A nanobody against a halobacterial OsmC family peroxiredoxin

The chemical problem at this site is how to cover a surface rich in carboxylates, which are costly to remove from water. The target, an OsmC family peroxiredoxin from Halobacteria, presents these groups on helices and loops, interspersed with amides, tyrosines and nonpolar side chains.

Target sequence: MPVRTSEATWRGDLRDGDGDFVVGDDVFEGEFTFVSRFQEGEEGKTNPEELIGAAHASCFSMALANGLAQDEYDPERIHTTASVHLEDGAITRIELDVEAEIPEIDDETFQEYVSEAKSGCPVSQALSAVEIEANATLA

Starting nanobody: QVQLVESGGGLVQAGGSLRLSCAASGFRLRVYATAWYRQAPGKEREWVAAITGLRRTTKYADSVKGRFTISRDNAKNTVYLQMNSLKPEDTAVYYCYVNRMGEYWGQGTQVTVSA

Here is the predicted structure of the unmutated complex.
């Protein structure tokens, strides 16, 4: 398995400084500041919690698709929203809200695959200290 | 930690039977396809049989259809391969395999079928 690289550069102190990051080999980049992370946000800027959320939503969606496809379901669309909670200096909880379009699956079966994807996705395993909830709906 | 452990191999005469087991730990097999592969000396590893997740669809290579049966016991988190009417050409190391956001192989169990 290849090793993946991302980088970030910060300038200045925490409250008045600014940072930028690059994902992979110039795949995309962004900016982050104290305001974008700890206050009401800044247009066009992000924060580490949103990056974790994107990673988690992506990984979860891939894990769910993997389980379903192996059982010959055809996941036409999986949409996952991750809500990442930063409390007193720690990421404590992530809520995954999932909407999926999958032909010929009943809800009970779908929920079994969601439960496995929640625990089996590599990002969930890396975040084992975080409380993770998954709420999933068939469209 | 994900682990697959095969057992049940051994020496058997042609026409005999063996039952292989693949016990999984660290995750539940019931939502994943589990496959058996085998590799004879000097040959490439070849697919033998598979059972899917909750649907439990079974599939077999043509060379073993009618002779081998794959099944899963969810309570024991174990997949079985019942091998009947064994032939010398079934001699191989048998491996179980799962793809759970990565490939997992067991260590293999030797099956030897004597003429």

Numbering is sequential along each chain and follows no antibody scheme. All structures are computed, and each effect on binding is a judgement from the modelled interface, not a measurement.

Initially, the binder's CDR1 loop lies against target Gln70, Glu112, Tyr113 and Glu116, CDR2 gathers around target Asp71, and CDR3 reaches toward target Asn66 and Pro122. Each step mutates the binder and is compared with the reference, the best design so far.

1. With p.Arg100Phe, the binder's predicted hold on the target loosens sharply. Arg100 in CDR3 forms a salt bridge with target Glu116, which a phenyl ring cannot supply. The variant has no reliably modelled placement, so its new contacts are unknown.

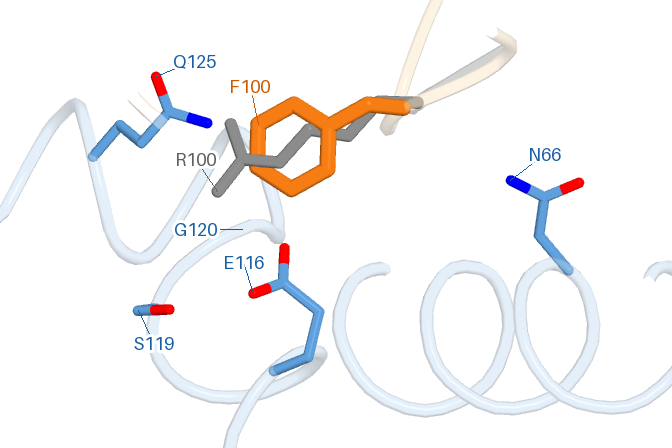
Mutation p.Arg100Phe overlaid on the reference pose, with the old side chain gray, the new one orange and target residues, including Asn66 and Glu116, blue. In every panel, a dashed line is a polar contact in that particular model; a bond that most other predictions lack is treated as absent in the text.

2. For the p.Thr52Asn variant, predicted affinity falls far below the reference. Thr52 in CDR2 rests against target Asp71 and hydrogen-bonds to it, whereas the variant yields no dependable complex. Asparagine is also polar, so the hydroxyl's exact reach may be what matters.

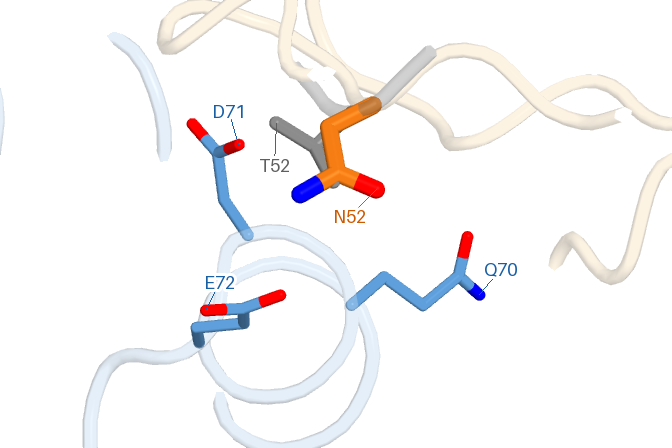
Mutation p.Thr52Asn beside target Gln70, Asp71 and Glu72.

3. Mutation p.Lys59Arg leaves predicted binding essentially unchanged and is not retained. Both residues form a salt bridge from CDR2 to target Glu72, suggesting that either cation serves.

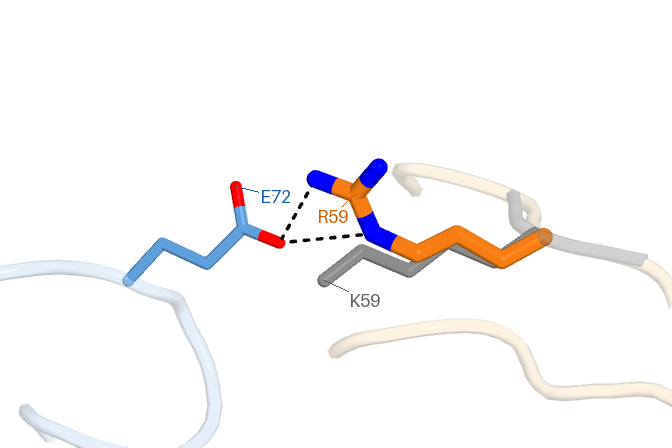
Mutation p.Lys59Arg with target Glu72.

4. Relative to the reference, p.Arg55Leu is expected to bind far worse. Arg55 in CDR2 lies against target Asp71 and Tyr73, and hydrogen-bonds to Tyr73 and the backbone of Asp71 and Glu72. Leucine's side chain cannot form such bonds, which may explain why the variant has no convincing placement.

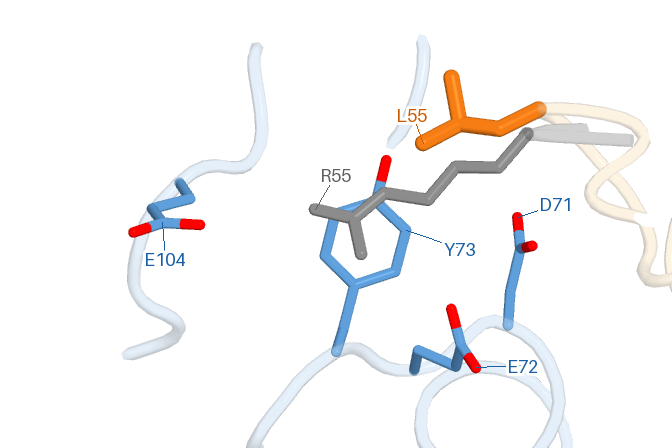
Mutation p.Arg55Leu overlaid on the reference pose near target Asp71, Tyr73 and Glu104.

5. With p.Phe27Leu + p.Arg55Trp, the modelled hold loosens greatly. Phe27 in CDR1 has no consistent target contact, while binder Arg55 supplies the polar network just described. The variant's pose is uncertain. Losing arginine could suffice, given step 4, but the two effects are not separated.

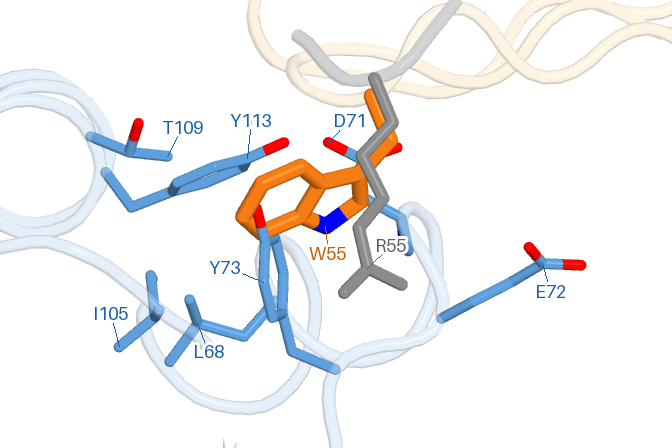
Mutation p.Arg55Trp overlaid on the reference pose near target Asp71, Tyr73 and Tyr113.

6. For the p.Arg28Tyr variant, computed affinity stays about level, and the reference stands. Arg28 in CDR1 pairs with target Glu112, whereas tyrosine finds no lasting partner. This salt bridge appears dispensable, perhaps because binder Arg30 also engages that glutamate.

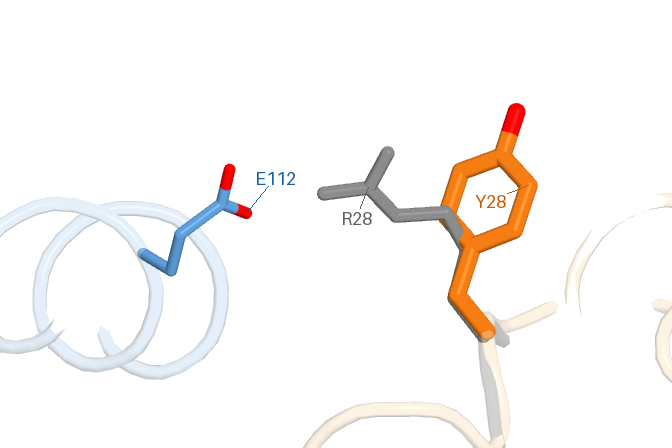
Mutation p.Arg28Tyr with target Glu112.

7. Mutation p.Leu54Lys strengthens predicted binding and enters the reference. Lysine preserves this CDR2 position's backbone hydrogen bonds to target Asp71 and Tyr113 and its packing against Thr109, Glu112 and Tyr113, and adds a salt bridge to Glu112. Its methylene chain seems to stand in for leucine while its amine meets the carboxylate.

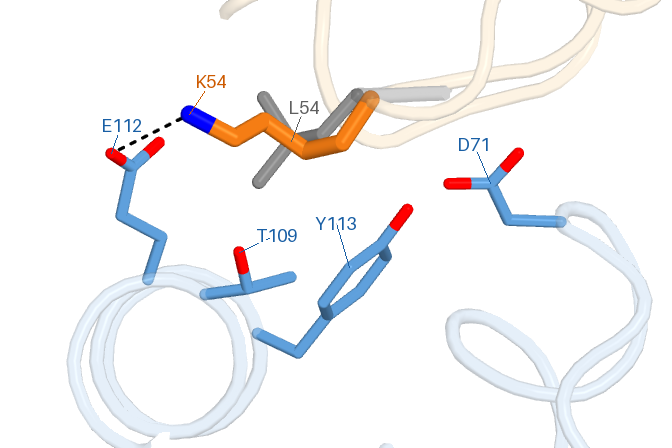
Mutation p.Leu54Lys among target Asp71, Thr109, Glu112 and Tyr113.

8. Relative to the reference, p.Phe27Asn is predicted to bind much worse. Either residue only grazes target Glu116, but binder Tyr32 loses its hydrogen bond to that glutamate and gains contact with target Gly67. The phenyl ring may therefore act indirectly, by supporting the shape of CDR1.

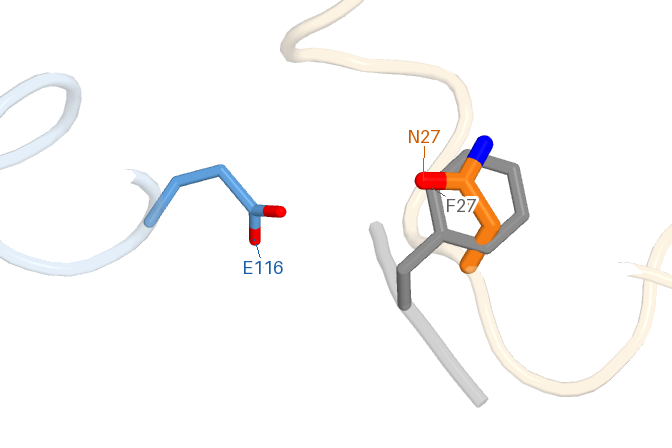
Mutation p.Phe27Asn with target Glu116.

9. With p.Thr52Asn + p.Arg55His, the computed hold becomes far looser. Both original CDR2 residues engage target Asp71, and in this reference binder Arg55 also forms a salt bridge with target Glu104. No trustworthy pose emerges. Histidine is shorter and mostly neutral, but its share is unclear because p.Thr52Asn is already damaging alone.

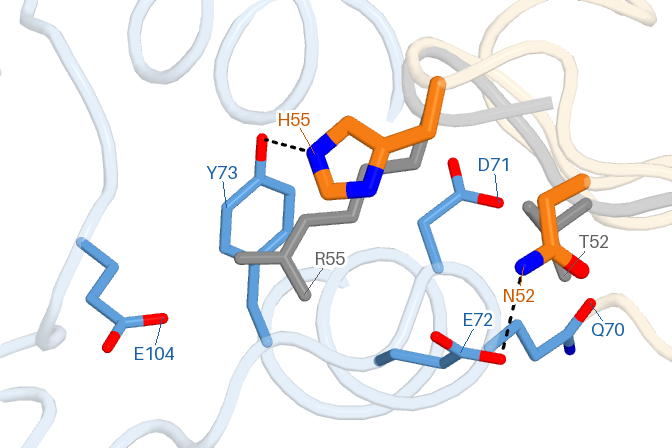
Mutations p.Thr52Asn + p.Arg55His near target Asp71, Tyr73 and Glu104.

10. For the p.Ala33Lys + p.Thr52Asn variant, expected affinity falls steeply. Ala33 in CDR1 sits against target Gln70 and bonds to it through the backbone, while binder Thr52 bonds to target Asp71. The variant cannot be placed reliably. Lysine may crowd the site, although losing threonine could account for the result.

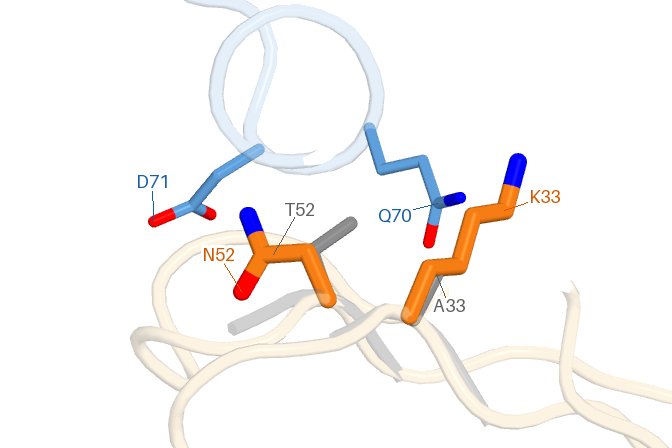
Mutations p.Ala33Lys + p.Thr52Asn overlaid on the reference pose beside target Gln70 and Asp71.

11. Mutation p.Arg100Ser greatly weakens predicted binding. It removes the CDR3 charge that pairs with target Glu116 and leaves the complex ill-defined. Since a small polar residue and an aromatic one both fare badly here, arginine's charge and reach are probably what count.

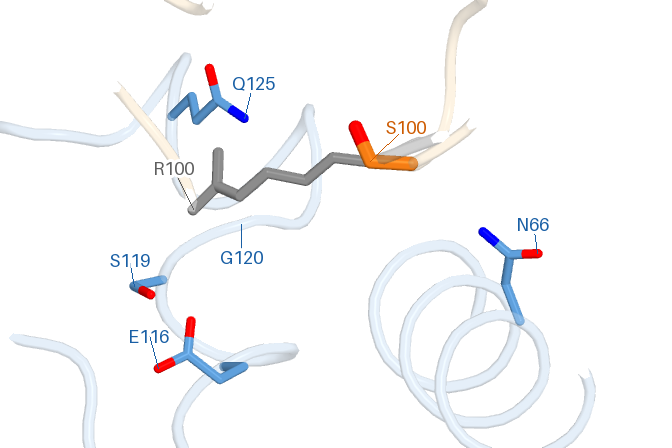
Mutation p.Arg100Ser near target Asn66, Glu116 and Ser119.

12. Relative to the reference, p.Asn99Ala is expected to bind far worse. Asn99 in CDR3 makes backbone hydrogen bonds to target Asn66 and Gln70, and the variant has no credible pose. Alanine could in principle keep those bonds, so the contacts do not explain the loss.

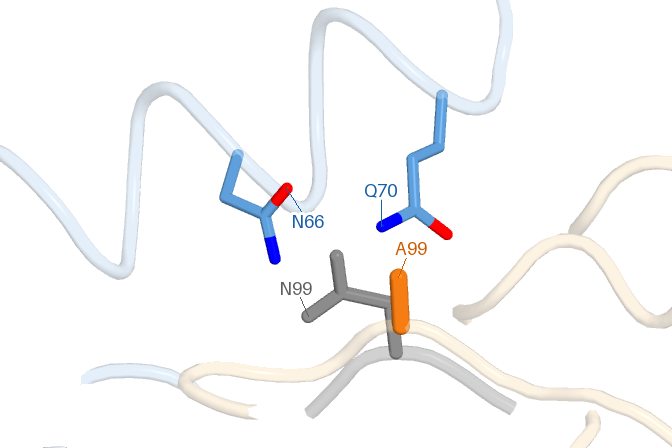
Mutation p.Asn99Ala beside target Asn66 and Gln70.

13. With p.Val31Thr, the predicted hold tightens, and the variant becomes the reference. Valine in CDR1 lies against target Tyr113 and Glu116, whereas threonine meets Glu112 and Tyr113. Binder Arg55 meanwhile loses its salt bridge to target Glu104. A similarly sized but more polar residue may suit these acidic surroundings, though no new hydrogen bond appears.

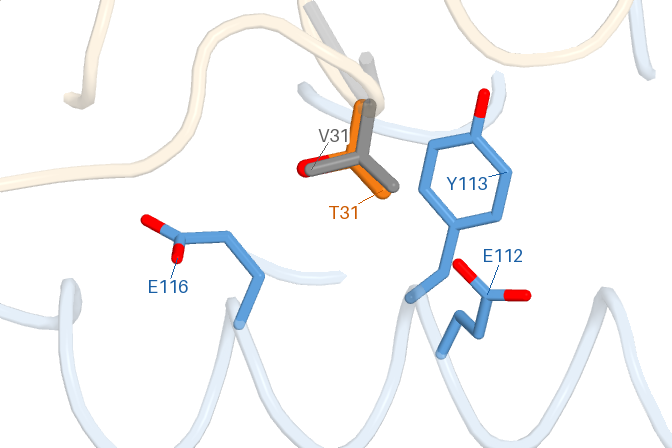
Mutation p.Val31Thr among target Glu112, Tyr113 and Glu116.

14. For the p.Arg28Asn + p.Thr57Phe variant, computed affinity rises, and both mutations are carried forward. Binder Arg28 by now only brushes target Glu116, and asparagine makes no persistent contact. In CDR2, Phe57 rests against target Glu72, which threonine scarcely reaches. Binder Arg55 also regains its salt bridge to target Glu104 and its hydrogen bond to the Asp71 backbone. Fuller CDR2 contact is a plausible cause, but neither mutation is tested alone.

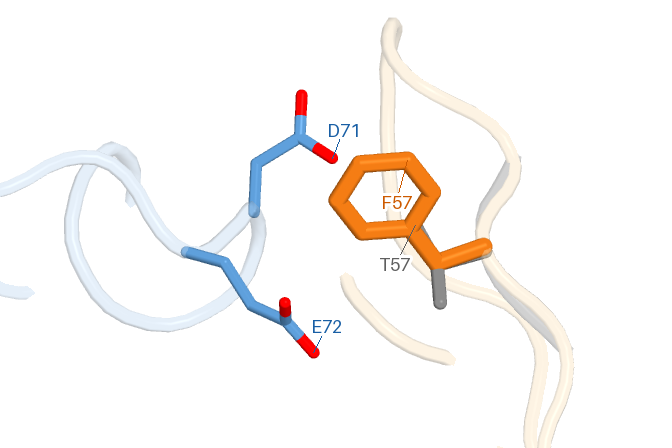
Mutation p.Thr57Phe beside target Asp71 and Glu72.

15. Mutation p.Gly53Ile severely weakens modelled binding. Gly53 in CDR2 makes a backbone hydrogen bond to target Asp71, while the variant's position on the target is unresolved. A branched side chain probably lacks room or disfavors the backbone shape that glycine allows.

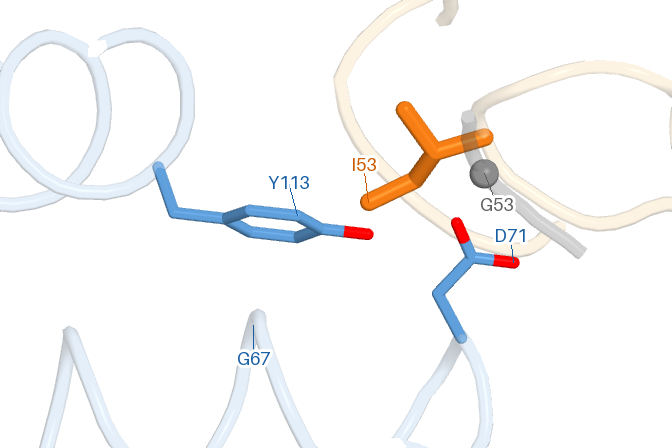
Mutation p.Gly53Ile near target Gly67, Asp71 and Tyr113.

16. Relative to the reference, p.Met101Tyr is predicted to bind worse. Met101 in CDR3 nestles against target Met62, Ala63, Asn66 and Pro122. Tyrosine keeps Ala63 and Pro122 but trades the others for Gly120 and Cys121. Hydrogen bonds also disappear from binder Asn99 to target Asn66 and from binder Arg55 to the target Asp71 backbone. Flexible methionine seems to fit this patch better than a rigid ring.

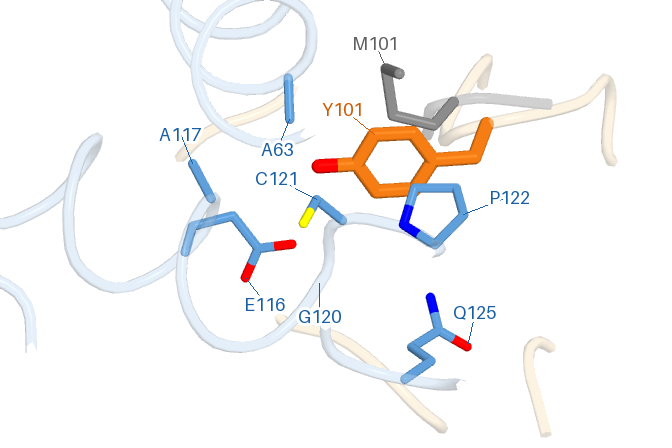
Mutation p.Met101Tyr near target Ala63, Gly120, Cys121 and Pro122.

17. With p.Arg30Lys, the predicted hold is about unchanged, and the reference keeps arginine. Both residues form a salt bridge from CDR1 to target Glu112, so the form of the cation appears to matter little.

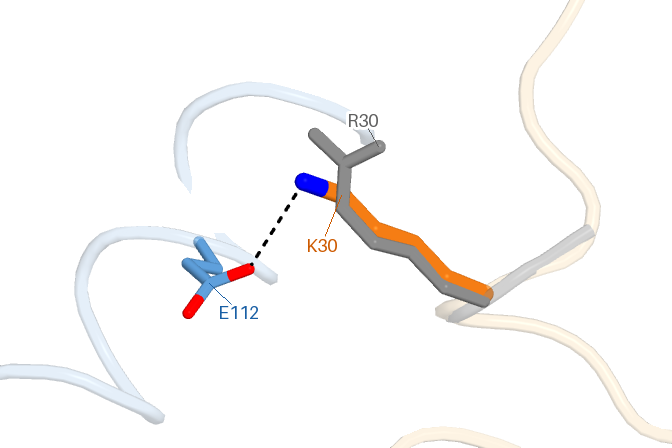
Mutation p.Arg30Lys with target Glu112.

The best design comes from step 14 and carries p.Arg28Asn + p.Val31Thr + p.Leu54Lys + p.Thr57Phe. It is predicted to bind far better than the starting nanobody, and its interface is modelled with confidence.

Final sequence: QVQLVESGGGLVQAGGSLRLSCAASGFNLRTYATAWYRQAPGKEREWVAAITGKRRFTKYADSVKGRFTISRDNAKNTVYLQMNSLKPEDTAVYYCYVNRMGEYWGQGTQVTVSA

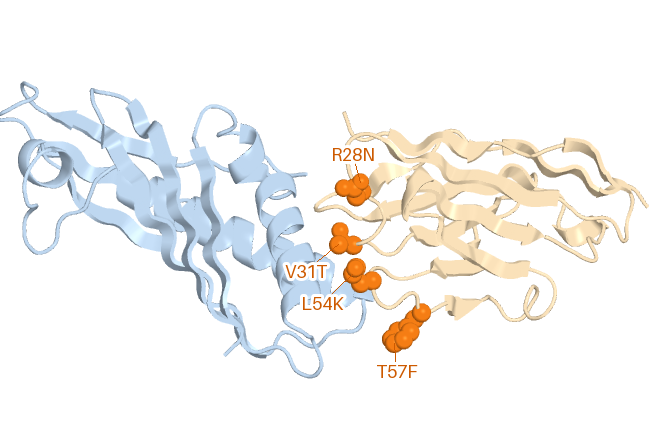
The whole final complex, with the target pale blue, the binder pale orange and side chains that differ from the start as orange spheres.

The predictions favor a binder that meets this target's carboxylates with long cations and well-placed hydrogen bonds. CDR2 engages target Asp71 through the hydroxyl residue Thr52, the compact Gly53, Lys54 and Arg55. Lys54 combines packing with a salt bridge to target Glu112, and Arg55 reaches target Tyr73 and Glu104. Beside target Glu72, binder position 59 accepts either lysine or arginine, and an aromatic ring at 57 may help.

In CDR3, the predictions favor Asn99, Arg100 opposite target Glu116, and flexible Met101 near target Pro122. In CDR1, they favor Phe27 as likely support for Tyr32, either cation at 30 and small, polar Thr31, while position 28 needs no charge. They argue against replacing binder Arg55 or Arg100 with neutral residues, exchanging Thr52 or Phe27 for asparagine, trimming Asn99 to alanine, and placing a bulky residue at 53 or tyrosine at 101.